The target is a polyketide cyclase/dehydrase from Pseudonocardia.

Target sequence: MVGVQRVMTVRTPAETVLRYLSDHGNSEIWDPTVRSSTRSDGGGPIVVGAAWRTVAVWGGRESELDHTLQELTAGRVVFVAENPAVSATEEIVVEPAEGGGSVVSFHARVRLKGLLKLAAPFLRREFERHGDELERILPPVLERLQGSAPAPPP

Starting minibinder sequence: SNAAAIAFLKALIAAVELQLDEATAAAKKVHKKKYKKKSKFKSSKSIKKLVKYYDNQQDILEFDLDVLRRLLKQYKAEQ

Computed backbone of the complex, before any changes:
Amino acid sequence: MVGVQRVMTVRTPAETVLRYLSDHGNSEIWDPTVRSSTRSDGGGPIVVGAAWRTVAVWGGRESELDHTLQELTAGRVVFVAENPAVSATEEIVVEPAEGGGSVVSFHARVRLKGLLKLAAPFLRREFERHGDELERILPPVLERLQGSAPAPPP
Amino acid sequence: SNAAAIAFLKALIAAVELQLDEATAAAKKVHKKKYKKKSKFKSSKSIKKLVKYYDNQQDILEFDLDVLRRLLKQYKAEQ
């Protein structure tokens, strides 16, 4: 099991952030490992059971994963991802912050299967680098959702 | 030190390469059976499932090798 967690503060309201992140198709924009994420359940509303076929680039190789929205509440989004080589859980918690913004907590846990799981201790640095990229890329993407001018100085 | 990690990763790569060789050989045997026309009593669905299974095993093991070789390259570069 290899995991990564990051906490980010953004000025975008929690409801807007949660709505954006509950659509895994948007991960093409904010997750540099995702080449594409396309509805695989025929489309429609984003509700529990919504599904995407995701093409990810990792380890120099494209992989396909099936993502499913497992949980969607007012403050929490959970995706589970599966293919023959790996399984993963992506948990996103969004809480209102002072000043009308949000605190966004992202926690990914990946289980490697077969002989590859013996390499899990060696993958920690790679997952931490991905977490650093996420922390750099995601906040500006979320900030653009409100089309906002910068907050005034204190 | 990285020397121990490099040795372990090399051994793991060799183990996965052996598994890939075995899966490739098995896939060849099943693909040859796919072209036989003789038995109406054997289901073509059974043969198609075996073809899909071994092709999928090759894909998994090739993915595993790509990951392990990238890790090995990283640990060698950090010595």

All structures and binding changes described here are computational predictions, and none is confirmed by measurement.

## Mutant D59T/L68A

The D59T/L68A mutant is predicted to bind more tightly than the starting design and becomes the running best. On binder helix 2, D59 only grazes target R61, whereas T59 rests against target P84. Shortening L68 gives up most of its contact with target L116, while binder F8, L12 and F63 gain contacts with target A119, L115 and V86, respectively. The smaller residue may let the helices settle better, although neither mutation can be credited alone.

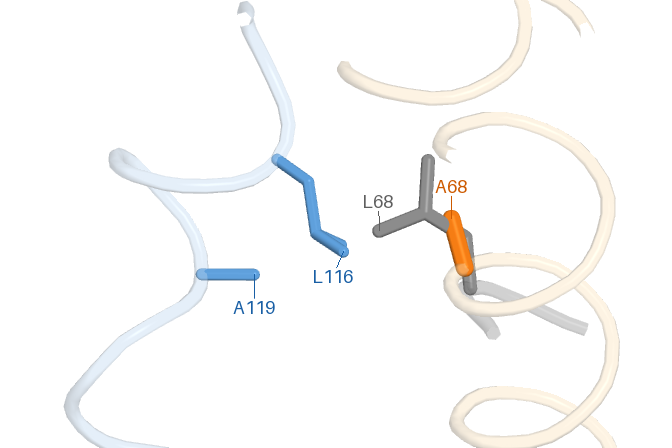
L68A beside target L116 and A119, with the old side chain in gray, the new one in orange and target residues in blue. These views use one predicted model apiece and draw its polar contacts as dashes; the text follows the consensus of the predictions, so the two can differ.

## Mutant A68M

In silico, A68M looks like a large downgrade. Methionine restores contact with target L116, but the contacts just gained by binder F8, L12 and F63 disappear. This reversal suggests that a long side chain at position 68 makes its own contact at the expense of the wider fit.

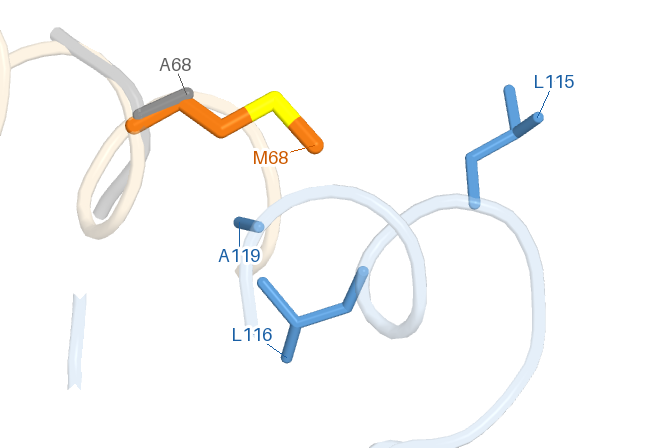
A68M with target L115, L116 and A119.

## Mutant D64S/D66S/Q74K

D64S/D66S/Q74K pushes predicted binding sharply downward. On helix 2, D64 hydrogen-bonds to the backbone of target L115 and L116, and D66 forms a salt bridge with target R61; the serines keep neither interaction. K74 turns a hydrogen bond with target E126 into a salt bridge, but lies near the like charge of target R129. The new ion pair probably cannot repay these costs.

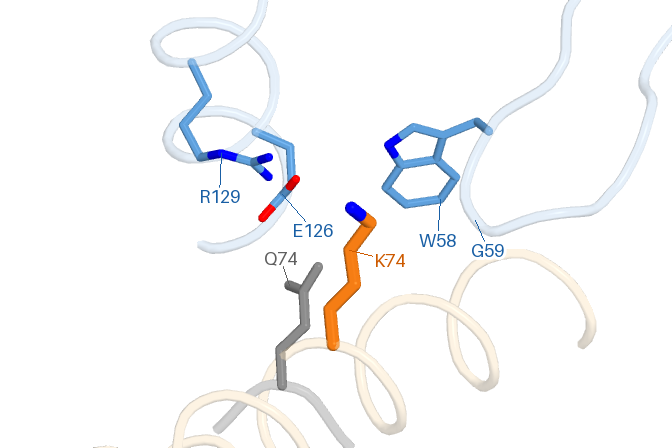
Q74K among target W58, G59, E126 and R129.

## Mutant L12A/D64E

The L12A/D64E mutant is expected to bind far less tightly than the running best. It cannot be placed reliably on the target, so only the former contacts offer an explanation. Alanine may be too short to replace L12 of helix 1 against target L115, and the extra methylene of glutamate may displace the carboxylate with which D64 engages the target backbone.

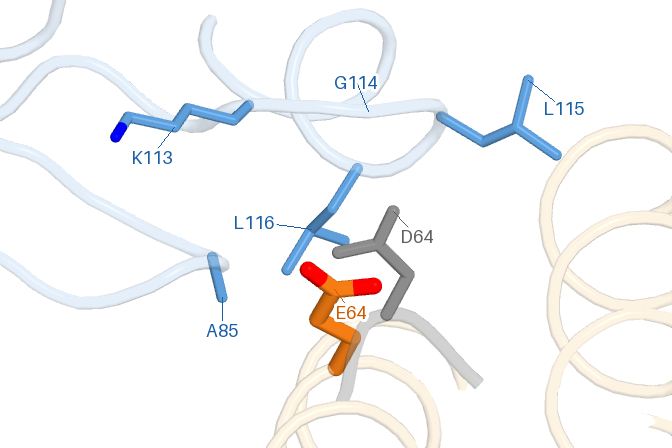
D64E near target K113, G114, L115 and L116.

## Mutant L9P

Assessed computationally, L9P is a major setback, and no dependable bound arrangement emerges. Binder L9 makes only marginal contact with target A119 and F122, so the likelier cause lies in the backbone: proline lacks an amide hydrogen and tends to disrupt a helix, here helix 1.

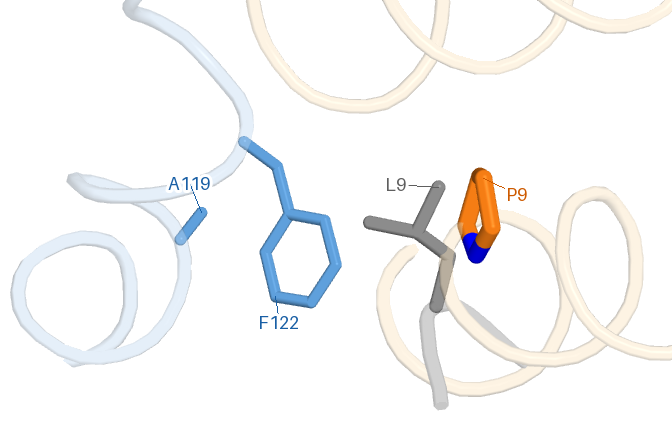
L9P beside target A119 and F122.

## Mutant F8V/V67W/Y75T

F8V/V67W/Y75T drives modelled binding steeply downward and leaves the binder's placement uncertain. In the running best, F8 on helix 1 and Y75 on helix 2 both meet target F122, while V67 sits against target W58 and L116. Removing both rings plausibly uncovers hydrophobic surface, and tryptophan may crowd a site suited to valine, but these effects cannot be separated.

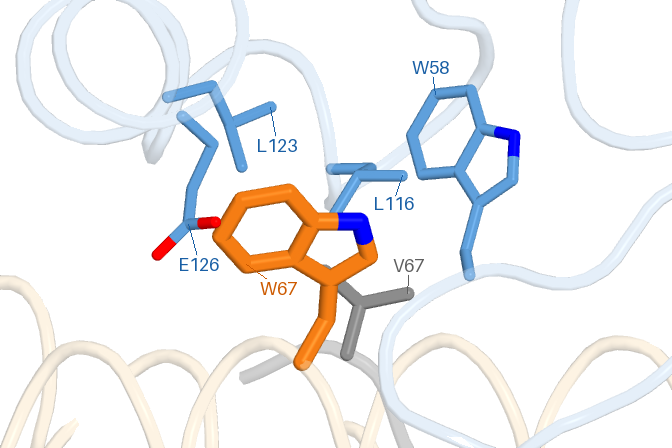
V67W with target W58, L116, L123 and E126.

## Mutant Y75A/E78M

The Y75A/E78M mutant is predicted to bind less tightly than the running best. At the end of helix 2, alanine loses the tyrosine's contacts with target F122 and R125, and methionine merely brushes R125 where glutamate forms a salt bridge. This edge of the target appears to reward an aromatic ring, a negative charge or both.

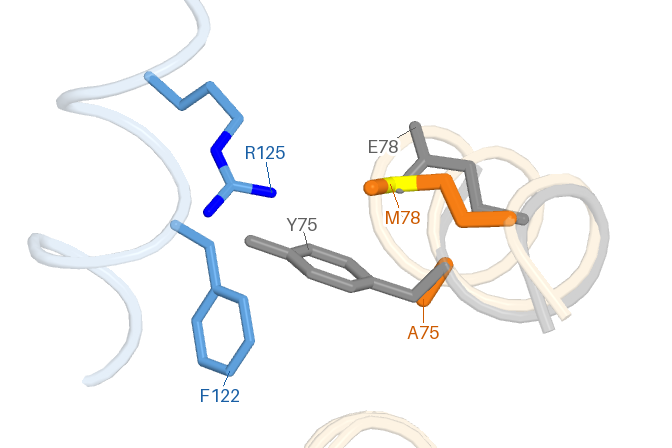
Y75A/E78M beside target F122 and R125.

## Mutant L9F

In silico, L9F looks like an upgrade, and it joins D59T/L68A in the running best. Where leucine scarcely reaches target A119 and F122, phenylalanine lies against both. The larger ring presumably fills this hydrophobic space well enough to outweigh the contacts that binder L71 loses with target F122 and L123.

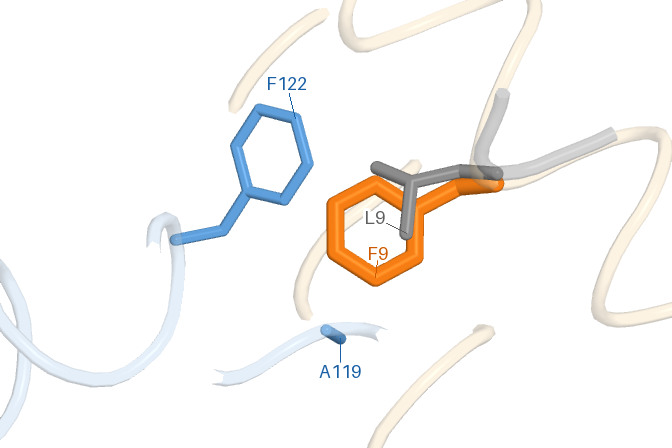
L9F with target A119 and F122.

## Mutant F9L/L12F/V67E

F9L/L12F/V67E sends computed binding far downward, with no trustworthy model of the complex. On helix 1, it removes the ring facing target A119 and F122 and adds bulk beside target L115. On helix 2, it puts a charge where valine meets the nonpolar target L116, which would probably be costly to bury.

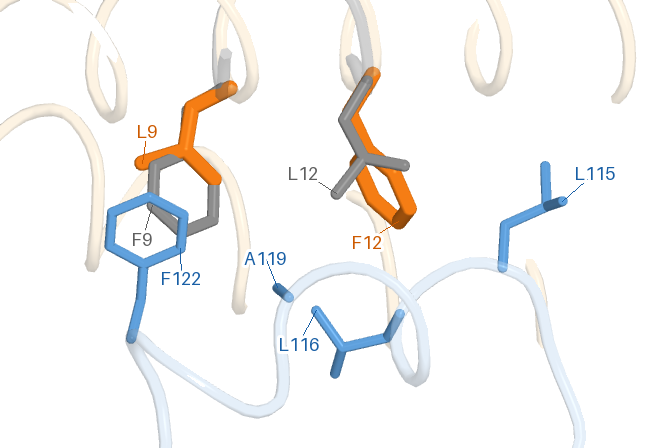
L12F and F9L, overlaid on the earlier design's pose, with target L115, L116, A119 and F122.

## Mutant I60R/E62K/R70M

The I60R/E62K/R70M mutant is predicted to bind more tightly than the running best, and all three helix 2 mutations are carried forward. R60 keeps the contacts with target P84 and A85 and extends to target loop residues K113 and G114. M70 stays against target G59 and adds target W58, a natural partner for a flexible nonpolar chain. K62 loses a marginal contact with target R61 and has no stable partner. The gain thus plausibly arises at position 60 or 70, though neither is tested alone.

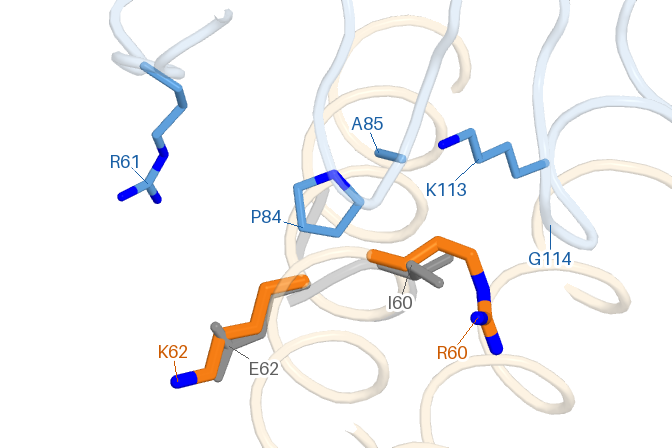
I60R and E62K with target R61, P84, A85, K113 and G114.

## Mutant N56D/F63M/D66N

By computation, N56D/F63M/D66N looks like a downgrade. Along helix 2, D56 still meets target P84, but M63 retains only target A85, losing V86 and L116. N66 exchanges the salt bridge to target R61 for a hydrogen bond to the backbone of target W58. Both reduced hydrophobic coverage and the missing ion pair could contribute.

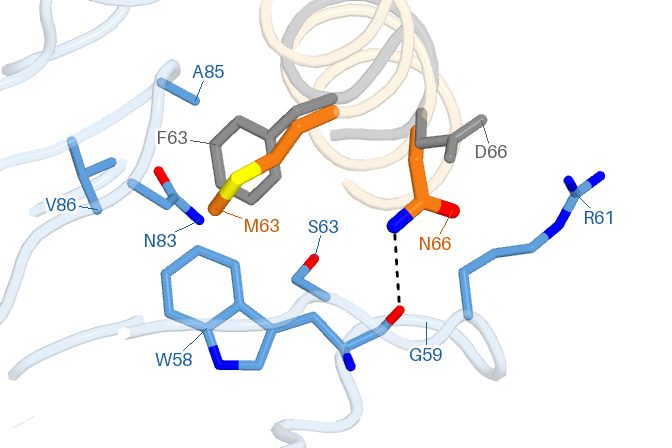
F63M and D66N near target W58, R61, A85 and V86.

## Mutant F63L/M70H/Y75E

F63L/M70H/Y75E lowers predicted binding greatly. L63 touches target S63 and A85 but no longer V86 or L116, and E75 only skims target F122 and R125, forming no salt bridge despite its charge. H70 keeps the methionine's partners with a more polar side chain. Binder D64 also loses its backbone hydrogen bond to target L115, suggesting that the disturbance spreads beyond the mutated sites.

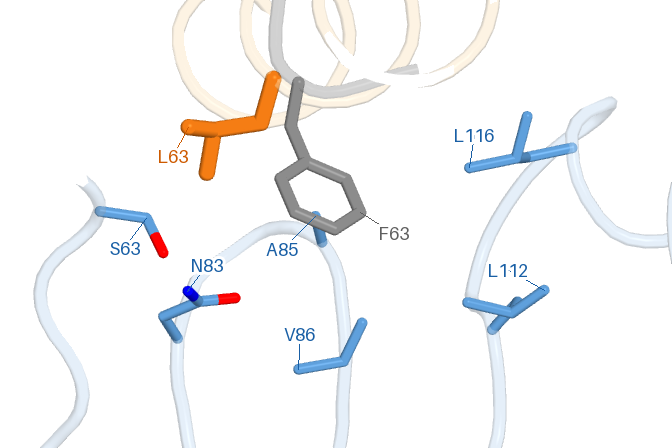
F63L among target S63, A85, V86 and L116.

## Mutant N56D/D64S

The N56D/D64S mutant is expected to bind less tightly than the running best. D56 remains against target P84 and S64 against target L116, but the hydrogen bond to the target L115 backbone is gone. Together with the earlier mutants at position 64, this suggests a preference for the length and charge of aspartate, although a cost from N56D cannot be excluded.

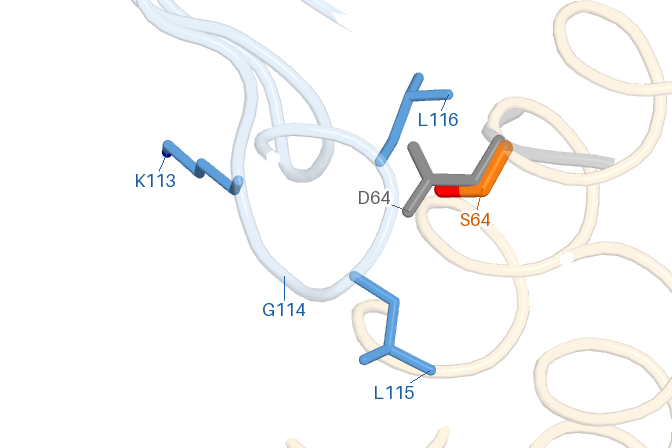
D64S beside target K113, G114, L115 and L116.

## Mutant F9A/A15S/M70D

In the calculations, F9A/A15S/M70D is a severe downgrade, and its binding mode is unresolved. F9A removes the ring that covers target A119 and F122, while M70D introduces a carboxylate where methionine meets target W58 and G59. These probably matter more than A15S, since that helix 1 alanine only grazes target L115.

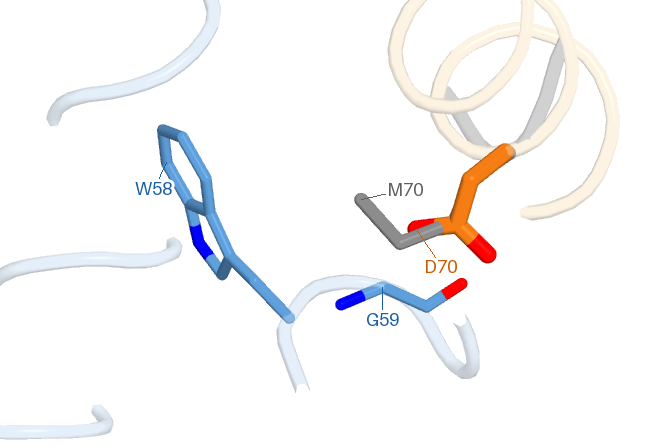
M70D with target W58 and G59.

## Mutant A5Q

A5Q leaves predicted binding essentially where it is, and the running best keeps alanine. Either residue touches target F122 from the start of helix 1. The position seems to have room for a longer polar side chain without profiting from it.

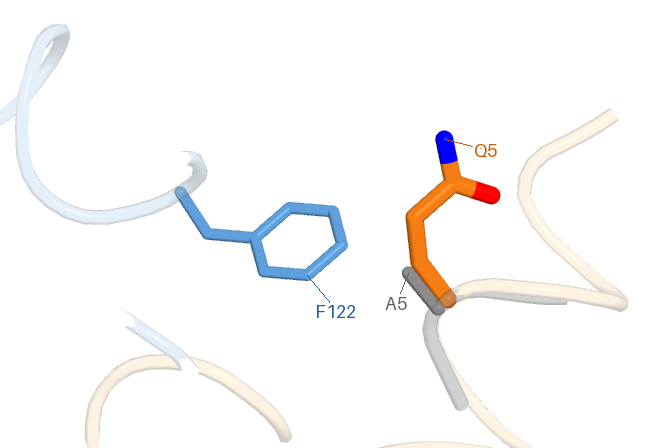
A5Q beside target F122.

## Mutant F9Y

The F9Y mutant is predicted to bind far less tightly than the running best. Tyrosine meets target A119 and F122 just as phenylalanine does, so the contacts do not explain the result. One possibility is that the added hydroxyl enters nonpolar surroundings without a hydrogen-bonding partner.

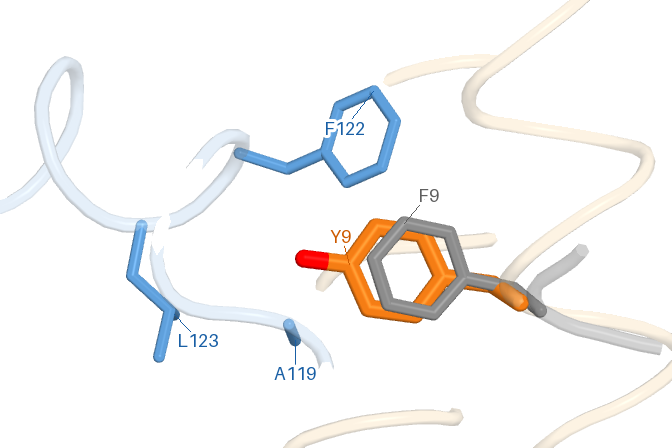
F9Y with target A119, F122 and L123.

## Mutant F9L/Q19I/N56F

In silico, F9L/Q19I/N56F looks like a step down. On helix 1, L9 largely withdraws from target A119 and F122, and I19 retains little of the glutamine's contact with target L115. On helix 2, F56 keeps target P84 as its partner. The decline is consistent with undoing L9F, though the other mutations may share in it.

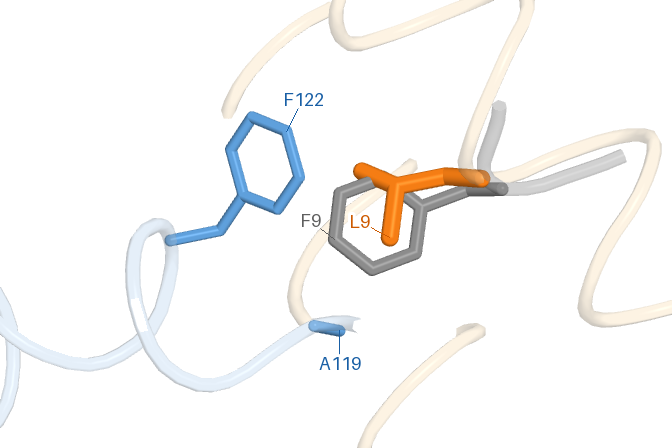
F9L beside target A119 and F122.

## The final design and the target's preferences

The best design overall is L9F/D59T/I60R/E62K/L68A/R70M. It has a confidently modelled interface and is predicted to bind far more tightly than the starting design.

Final sequence: SNAAAIAFFKALIAAVELQLDEATAAAKKVHKKKYKKKSKFKSSKSIKKLVKYYDNQQTRLKFDLDVARMLLKQYKAEQ

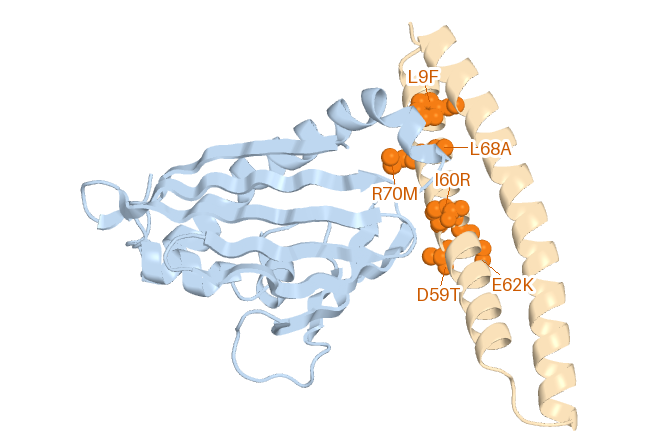
The whole final complex, with the target in pale blue, the binder in pale orange and side chains that differ from the start as orange spheres.

The predictions favor a binder that covers the target's hydrophobic surface from L115 to L123 with closely fitted side chains. On binder helix 1, F8 and F9 lie against target A119 and F122, while L12, V16 and Q19 cover target L115. Phenylalanine at position 9 has the most direct support, outperforming leucine and tyrosine in single substitutions. On helix 2, the favored residues are aromatic at 63 and 75, aliphatic at 67 and 71, and small at 68. T59 and R60 near target P84, and M70 against target W58, are favored as well, though only as parts of combined mutations.

Polar contacts surround this core: binder D64 engages the target L115 backbone, D66 and E78 pair with target R61 and R125, and Q74 hydrogen-bonds to target E126. The predictions argue most clearly against proline or tyrosine at binder position 9 and methionine at 68. On the less direct evidence of combined mutations, they also discourage replacing the acidic anchors, removing the interface's aromatic rings, adding bulk at 67, and placing a negative charge at 67 or 70.